# Design review: a minibinder against an AraC-type domain

The target is a bacterial AraC-type arabinose-binding/dimerisation domain-containing protein.

Target sequence: MVTTYIDTTQCPRRELPGRQGEVAEIVDKNLCGAENVVGMLRWLGEGERFETESLGDRHQLIYFMEGDGVLTLENKKYPVSKGSGIYLGPSETAGIAQAGIAPVMLFHLIVRKEGKNAL

Starting binder sequence: GRRVIEFSSPLERALELFLEALRRAKSDEEAERIVDAFLRFLERAREKAGPKGIFKAEDIEDELRELLEEFEREIS

The two are predicted to dock like this:
């Protein structure tokens, strides 16, 4: 099994307002196609949460790498932890919150699929 | 927090290779192909998910293997 690492020392971690935790963008903006892809690590401590943006041309992956969380999908709550993922297609949304004891670390990937100049 | 994040699972490796393939792409056509491959994988993962759309990486190993093989070809 090959273990790989991302060196995040050059990816500034910043706190988001409103108890939305912290984020670090880890995608190099010089990549071909970088305008269509955003990849970030997100951290949620106790009481922190965020909601995904609803945009018609976005595809999103949320993948839990550490900790315990809760996904809110269509007003229902689903416990999730390390190894859980969800794909959100265009216009789909989710709420994500830390729950339990362990702080959440997750990977959040947003892909814009070129689709006839989405508004 | 941790300064170096370990990407040790098959899904995490696929994410790393996806990003590396995008870094190496030399045209919009190559980048689009890489993105399309990843999106097809996400749709397949959703099809394997339970009724709530939440999947476990351990339940999509075949889909991950196919994706990894595809990305390795793009990088080679």

All structures and effects on binding described here are computed predictions, not laboratory measurements.

## 1. A25→G/E32→H/I54→P

Binder A25 grazes target C32, E32 forms a salt bridge with target K113, and loop residue I54 rests against target L71, L73, Y78 and V80. Predicted binding after these mutations is about unchanged, so the starting design stays.

H32 loses the salt bridge, which appears dispensable. P54 keeps the hydrophobic patch except for target L73, suggesting that a nonpolar ring can substitute here.

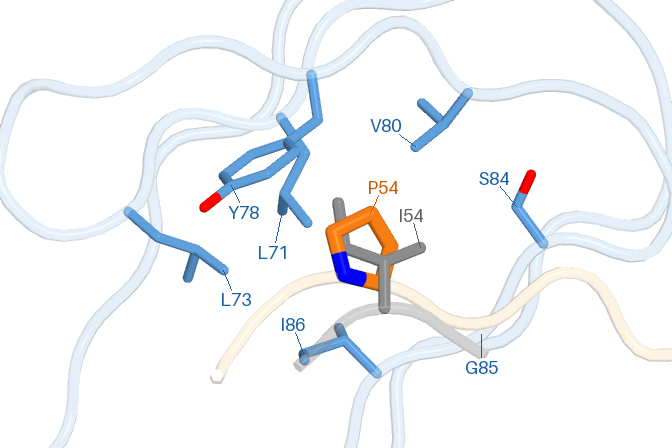
I54→P beside target L71, L73, Y78 and V80, with the old side chain gray, the new one orange and target residues blue. Throughout, dashed lines are the polar contacts of just the one model drawn; the text goes by what most predictions agree on, which may be fewer bonds.

## 2. L39→F

L39, in the binder's second helix, lies against target H59, V111 and K113. The mutant is expected to bind far less avidly than the best design so far, and is dropped.

F39 contacts target Y87 instead of K113, and binder E32 loses its salt bridge. Both side chains are hydrophobic, so the ring's bulk or shape is the likely problem.

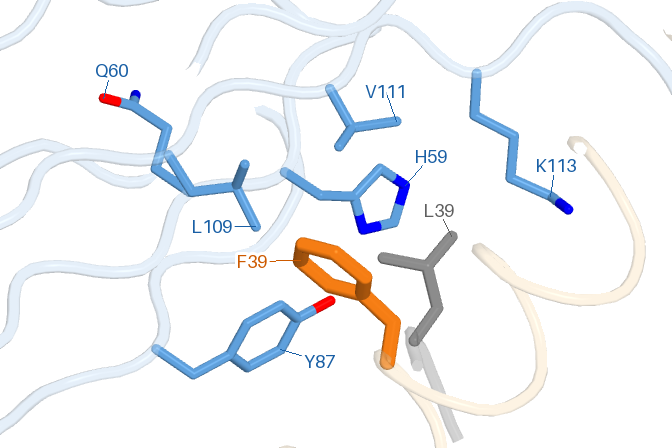
L39→F among target H59, Y87, V111 and K113.

## 3. R3→F/A25→T/F55→Q

Binder strand residue R3 pairs with target T8, and A25 skims target C32. Binder loop residue F55 contacts target L61, G85 and I86. In the model, this binder sticks worse than the best design so far, and is set aside.

The pose shifts, F3 meets target L41, and T25 makes no lasting contact. Q55 retains only the backbone hydrogen bond to target G85. Lost hydrophobic packing may explain the decline, though no mutation is isolated.

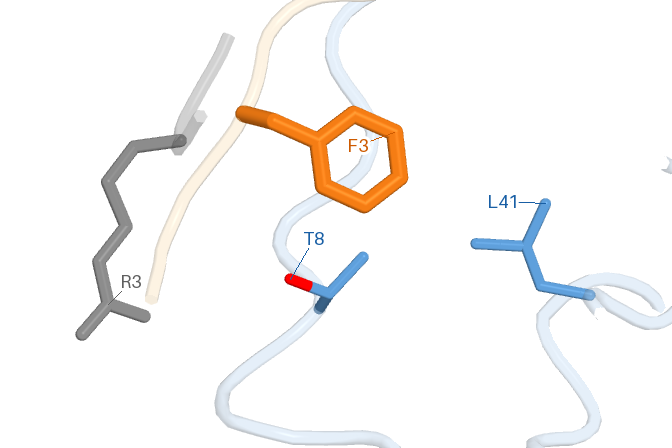
R3→F near target T8 and L41, with the old binder laid onto the new pose.

## 4. E6→V/F55→I/K56→F

Binder E6 touches target T3 and Y5, F55 covers target L61, G85 and I86, and K56 hydrogen-bonds to target S84. The mutations are predicted to leave the binder about as able to bind, and are not kept.

The new side chains only brush the target, and binder A57 loses its backbone bond to target G83. The contacts do not explain why this costs so little.

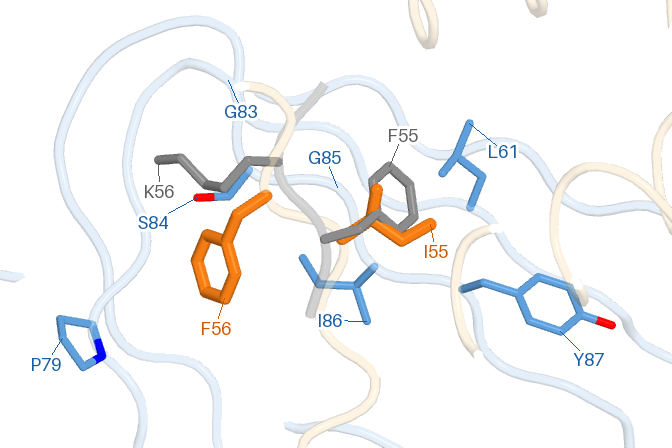
F55→I/K56→F near target L61, S84, G85 and I86.

## 5. F7→Y/D28→A/R46→L/F55→A

Binder F7 contacts target T4, I6 and M65, while D28 has no regular partner. Binder R46 bonds to target Y87 and E92, and F55 sits on target L61, G85 and I86. Against the best design so far, this mutant ranks far lower for predicted binding and is discarded.

The binder cannot be placed reliably. Losing R46's polar bonds or F55's bulk, or adding a hydroxyl at position 7, could each contribute.

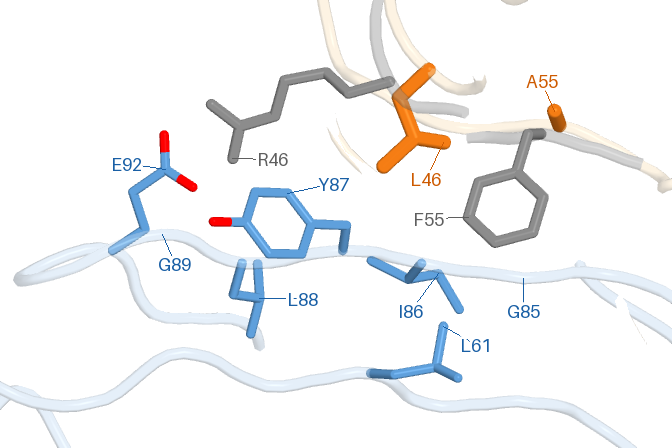
R46→L/F55→A with target L61, G85, I86, Y87 and E92.

## 6. R2→S/R13→H/R46→K/K52→R

Binder R2 and R13 lightly touch the target's N-terminal segment, and K52 leans on target Y78. Binder R46 bonds to target E92 and the backbone of target Y87. Predicted binding after these mutations is reduced, and none is kept.

K46 preserves the salt bridge but loses the backbone bond, which may need arginine's reach. R52 hydrogen-bonds to target Y78 but approaches the like-charged target K76. Either could hurt, while S2 and H13 remain peripheral.

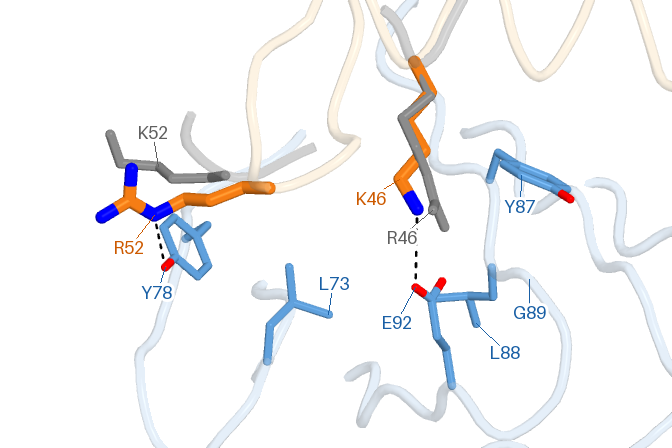
R46→K/K52→R near target Y78, Y87 and E92.

## 7. S9→D/E43→R/P51→S/K56→Y

Binder S9 grazes target Y63, E43 hydrogen-bonds to target Y87, and K56 to target S84. P51 has no stable contact. The mutant is expected to bind much as the best design so far does, and is not adopted.

D9 hydrogen-bonds to target Y63 and Y56 to the backbone of target P79, while R43 lies against target Y87 and L119. The new bonds may simply offset those lost.

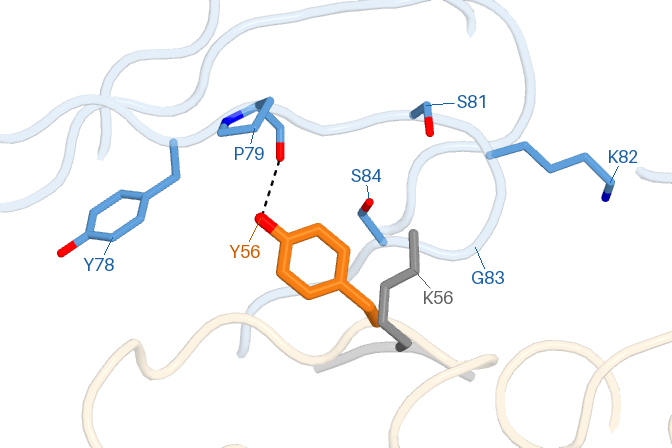
K56→Y beside target P79 and S84.

## 8. V4→F/L15→I/F18→E

Binder V4 touches target Y5. In the first helix, L15 contacts target L61 and F107, and F18 contacts target V37 and L109. The modelled binder sticks about as well as the best design so far, which stays.

I15 preserves leucine's contacts, F4 pairs with the backbone of target I6, and E18 largely disengages. Either the ring at position 18 is dispensable or the other mutations compensate.

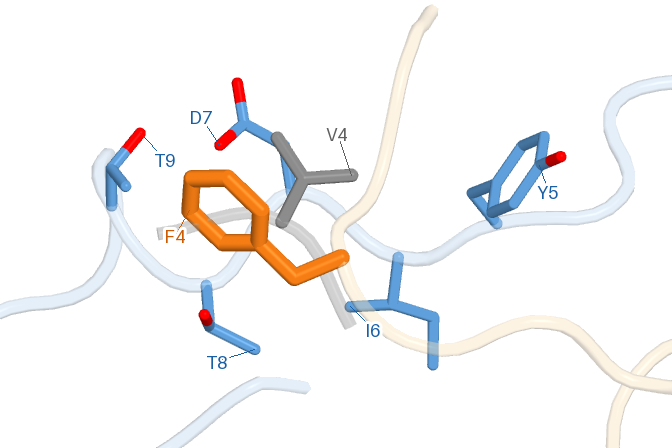
V4→F along target Y5, I6 and T8.

## 9. G1→R/E12→D/L39→Y/K52→M

Binder G1 skims target R13, E12 contacts target Y63, L39 meets target H59, V111 and K113, and K52 touches target Y78. These mutations are predicted to leave the binder far less able to bind, and are dropped.

D12 hydrogen-bonds to target Y63, and M52 moves to target L73. Y39 bonds to target Y87 but leaves V111. Given the result for L39→F alone, the aromatic ring is the leading suspect.

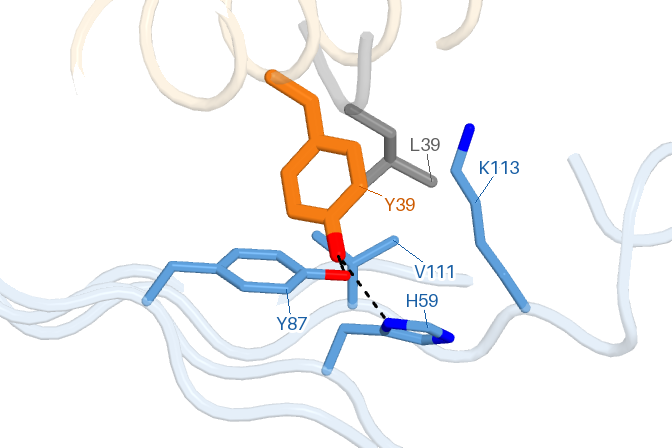
L39→Y among target H59, Y87, V111 and K113.

## 10. E43→A

E43, in the binder's second helix, touches and hydrogen-bonds to target Y87. Compared with the best design so far, the mutant ranks higher for predicted binding, and E43→A is carried forward.

A43 keeps the contact without the hydrogen bond. Elsewhere, binder R2 gains a salt bridge with target D7, and R23 a backbone bond with target C32. A small, helix-favoring residue may let the binder settle better, though the local contacts do not establish this.

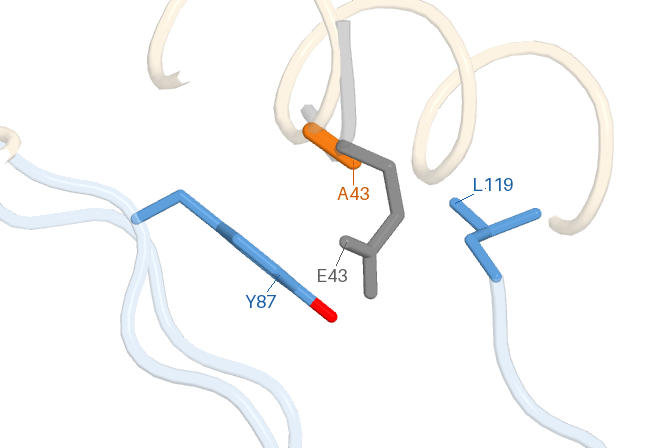
E43→A beside target Y87 and L119.

## 11. R3→F/I5→F/G53→A

Binder R3 pairs with target T8, close to the like-charged target R13. Binder I5 pairs with target I6 and touches T8, L41 and M65, while G53 grazes target G85 and I86. Computed binding after these mutations is about unchanged, so they are not kept.

F3 rests on target T8, F5 reaches target M65 and F107, and A53 stays marginal. Both strand positions lose their backbone pairing, perhaps cancelling any gain from aromatic packing.

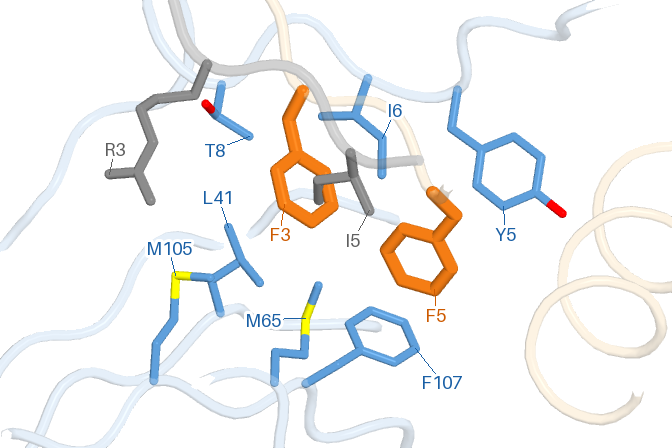
R3→F/I5→F near target T8, M65 and F107, with the old binder laid onto the new pose.

## 12. L15→S/L19→E/E32→D

Binder L15 and L19 contact target F107 and V27 respectively, and E32 pairs with target K113. The mutant is expected to bind less avidly than the best design so far, and is rejected.

Those contacts all persist, but S15 and E19 now present polar groups to hydrophobic partners. That mismatch is a likelier cause than D32, which keeps the salt bridge.

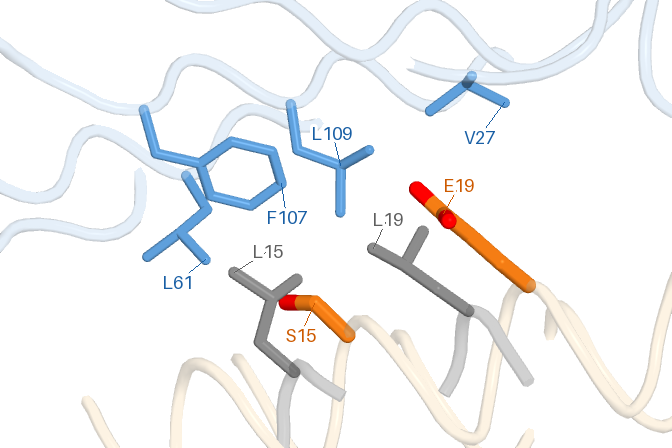
L15→S/L19→E facing target V27, L61, F107 and L109.

## 13. L39→A/A43→R/I54→D

Binder L39 contacts target H59 and V111, A43 touches target Y87, and I54 sits among target L71, L73 and Y78. This binder is predicted to stick far worse than the best design so far, and is discarded.

No dependable binding arrangement emerges. Alanine may leave a gap at position 39, and aspartate would bring charge to a hydrophobic patch. R43 is less suspect, being tolerated in mutant 7.

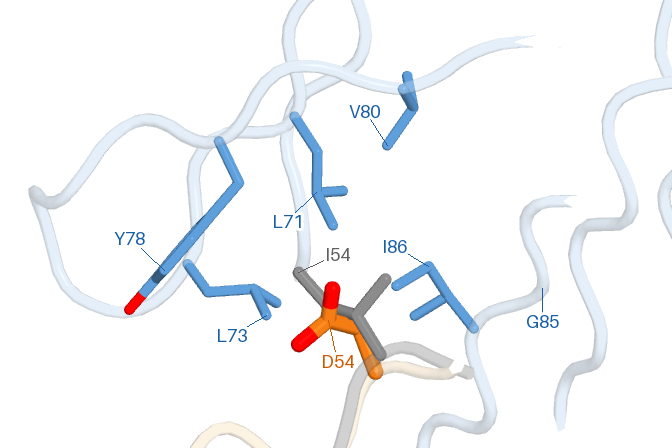
I54→D with target L71, L73, Y78 and V80.

## 14. P10→Y

P10, at the start of the binder's first helix, has no persistent target contact. The mutation is predicted to leave the binder less able to bind, so proline stays.

Y10 also finds no partner, while binder L22 and R23 lose their hold on target C32. The effect seems indirect, perhaps because proline helps set the helix's start and orientation.

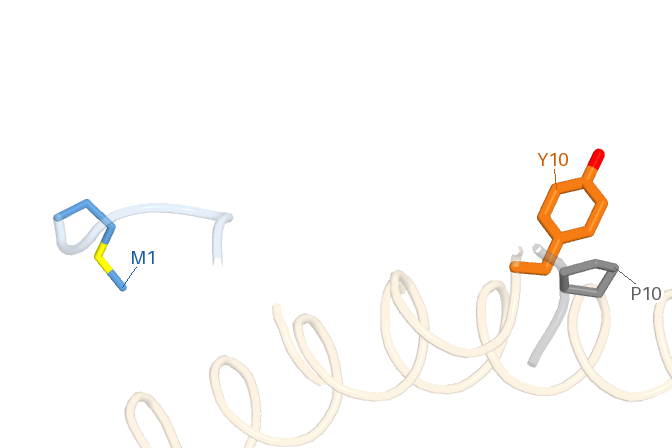
P10→Y with target M1.

## 15. R13→Q/E16→A/A43→E/A57→E

Binder R13 brushes target V2, E16 hydrogen-bonds to target T4, A43 touches target Y87, and A57 pairs with the backbone of target G83. Benchmarked against the best design so far, the mutant ranks about equally for predicted binding and is not adopted.

Q13 stays peripheral, A16 loses the hydrogen bond, and E57 gains one to target Y63. That gain may offset the return of glutamate at position 43.

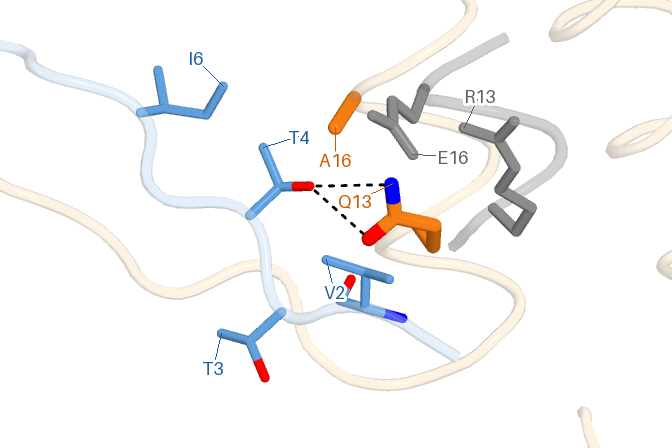
R13→Q/E16→A near target V2, T3 and T4.

## 16. I5→F/E12→Q/E32→D

Binder I5 pairs with target I6 and contacts T8, L41 and M65. Binder E12 hydrogen-bonds to target Y63, and E32 bridges to target K113. Predicted binding after these mutations is improved, and all three join E43→A.

F5 nestles against target I6, I26 and F107, and D32 keeps the salt bridge. Q12 releases target Y63, which binder F7 and F55 now contact. Better aromatic packing is plausible, but I5→F brings no net gain in mutant 11, so the credit belongs to the combination.

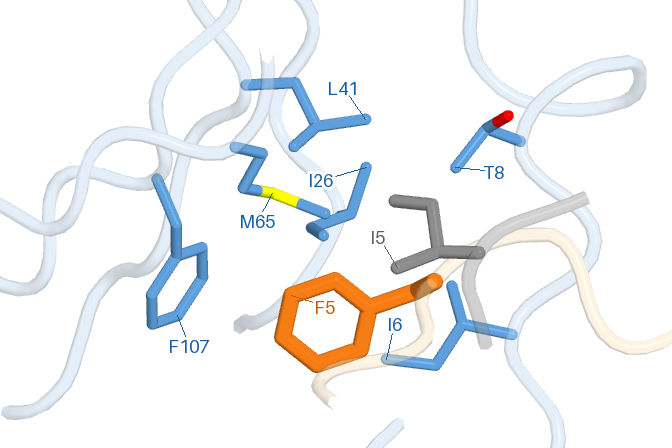
I5→F among target I6, I26, M65 and F107.

## 17. F5→L/L11→R/F18→V/I54→T

Binder F5 contacts target I6, I26 and F107, L11 touches target Y63, F18 meets target V37, and I54 covers target L71, L73 and Y78. The mutant is expected to bind far less avidly than the best design so far, and is dropped.

Its placement is too uncertain to assign contacts. Each mutation shrinks a hydrophobic side chain or makes it polar, probably weakening several patches at once.

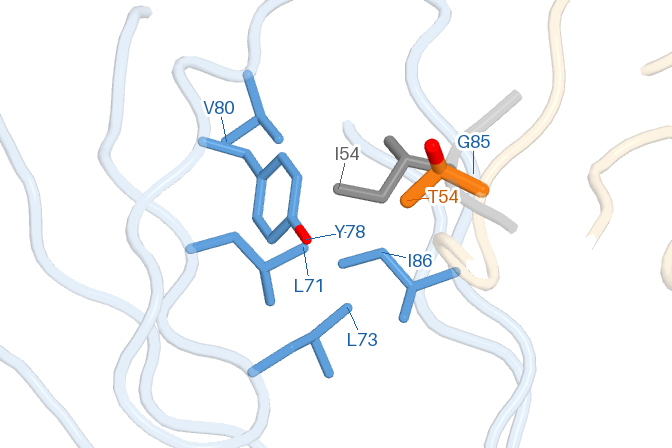
I54→T with target L71, L73, Y78 and V80.

## 18. F7→Y/A43→K/F55→L

Binder F7 contacts target Y63, M65 and F107, A43 touches target Y87, and F55 lies on target Y63, G85 and I86. In the model, this binder sticks far worse than the best design so far, and is rejected.

K43 still meets target Y87, but Y7 disengages and L55 holds only target G85. The hydroxyl at position 7 may suit its nonpolar surroundings poorly, consistent with mutant 5, although both mutants also replace F55.

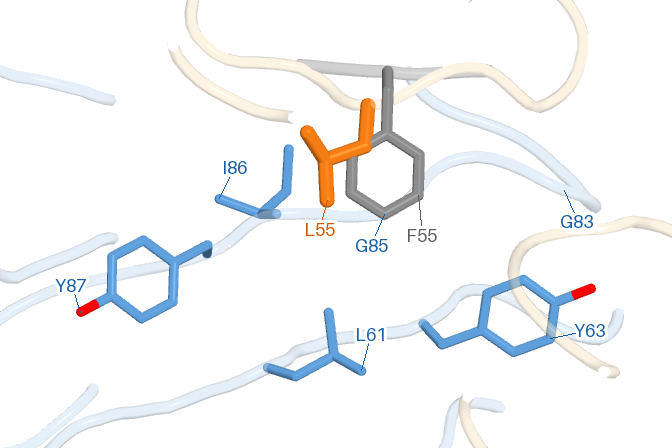
F55→L near target Y63, G85 and I86.

## 19. R3→F/V4→H/L11→I/E16→I

Binder R3 now touches target Y5, V4 pairs with target I6, L11 contacts target Y63, and E16 skims target T4. The mutations are predicted to leave the binder better able to bind, and all are kept.

The binder strand changes register. F3 takes over the backbone bond to target I6 and settles among target I26, L41, M65 and M105. H4 meets target Y5, and binder G1 bonds to target T8 and T9. I11 retains target Y63, while I16 has no lasting contact. Filling the hydrophobic patch probably helps, but R3→F brings no net gain in mutants 3 and 11, so context seems to matter.

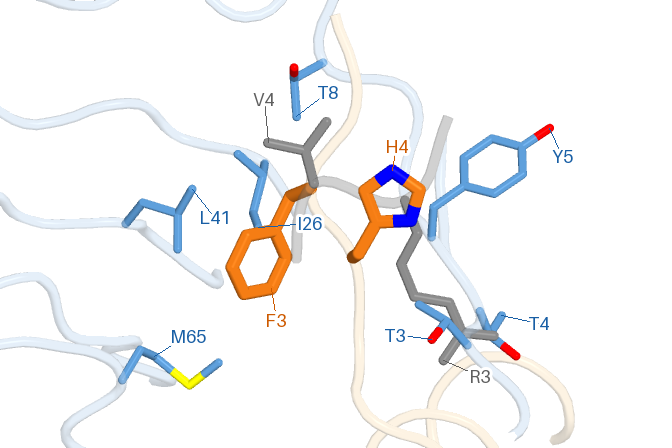
R3→F/V4→H near target Y5, I26, L41 and M65, with the old binder laid onto the new pose.

## The final design

Mutant 19 is the best overall, with far better predicted binding than the start and a confidently modelled interface. It carries R3→F/V4→H/I5→F/L11→I/E12→Q/E16→I/E32→D/E43→A.

Final binder sequence: GRFHFEFSSPIQRALILFLEALRRAKSDEEADRIVDAFLRFLARAREKAGPKGIFKAEDIEDELRELLEEFEREIS

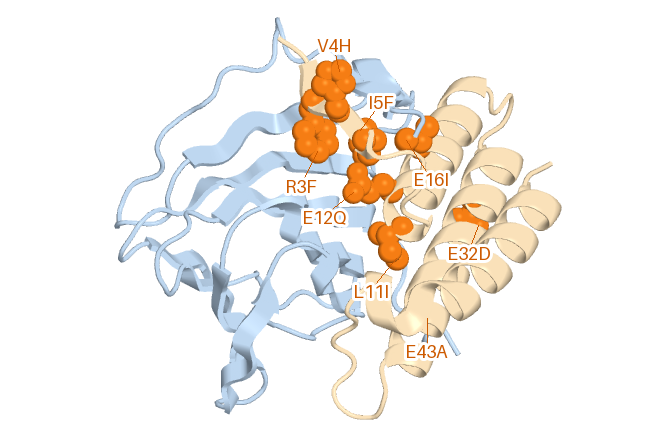
The final complex, with the target pale blue, the binder pale orange and side chains that differ from the start as orange spheres.

## What this target wants from a binder

The predictions favor a binder strand that pairs with the backbone of target T4, I6 and T8 and covers the adjoining hydrophobic surface. Phenylalanines at binder positions 3 and 5 suit this role, although their gains appear only alongside other mutations.

On the binder's helices, they favor nonpolar residues at 15 and 19, facing target F107 and V27, with proline retained at 10. The clearest preference is leucine at 39, against target H59 and V111. Alanine is favored at 43 beside target Y87, and arginine at 46 is worth keeping for its bonds to target Y87 and E92.

In the binder's loop, position 54 appears to need a nonpolar side chain, isoleucine or proline, against target L71 and Y78. Phenylalanine is the safest choice at 55, over target G85 and I86, though isoleucine is tolerated in one combination.

The predictions argue against aromatic residues at binder position 39 and tyrosine at 10. Less directly, from combined mutations, they disfavor alanine at 39, tyrosine at 7, and polar residues at 15, 19 and 54. Overall, they favor well-fitted hydrophobic side chains and backbone pairing over additional side-chain hydrogen bonds.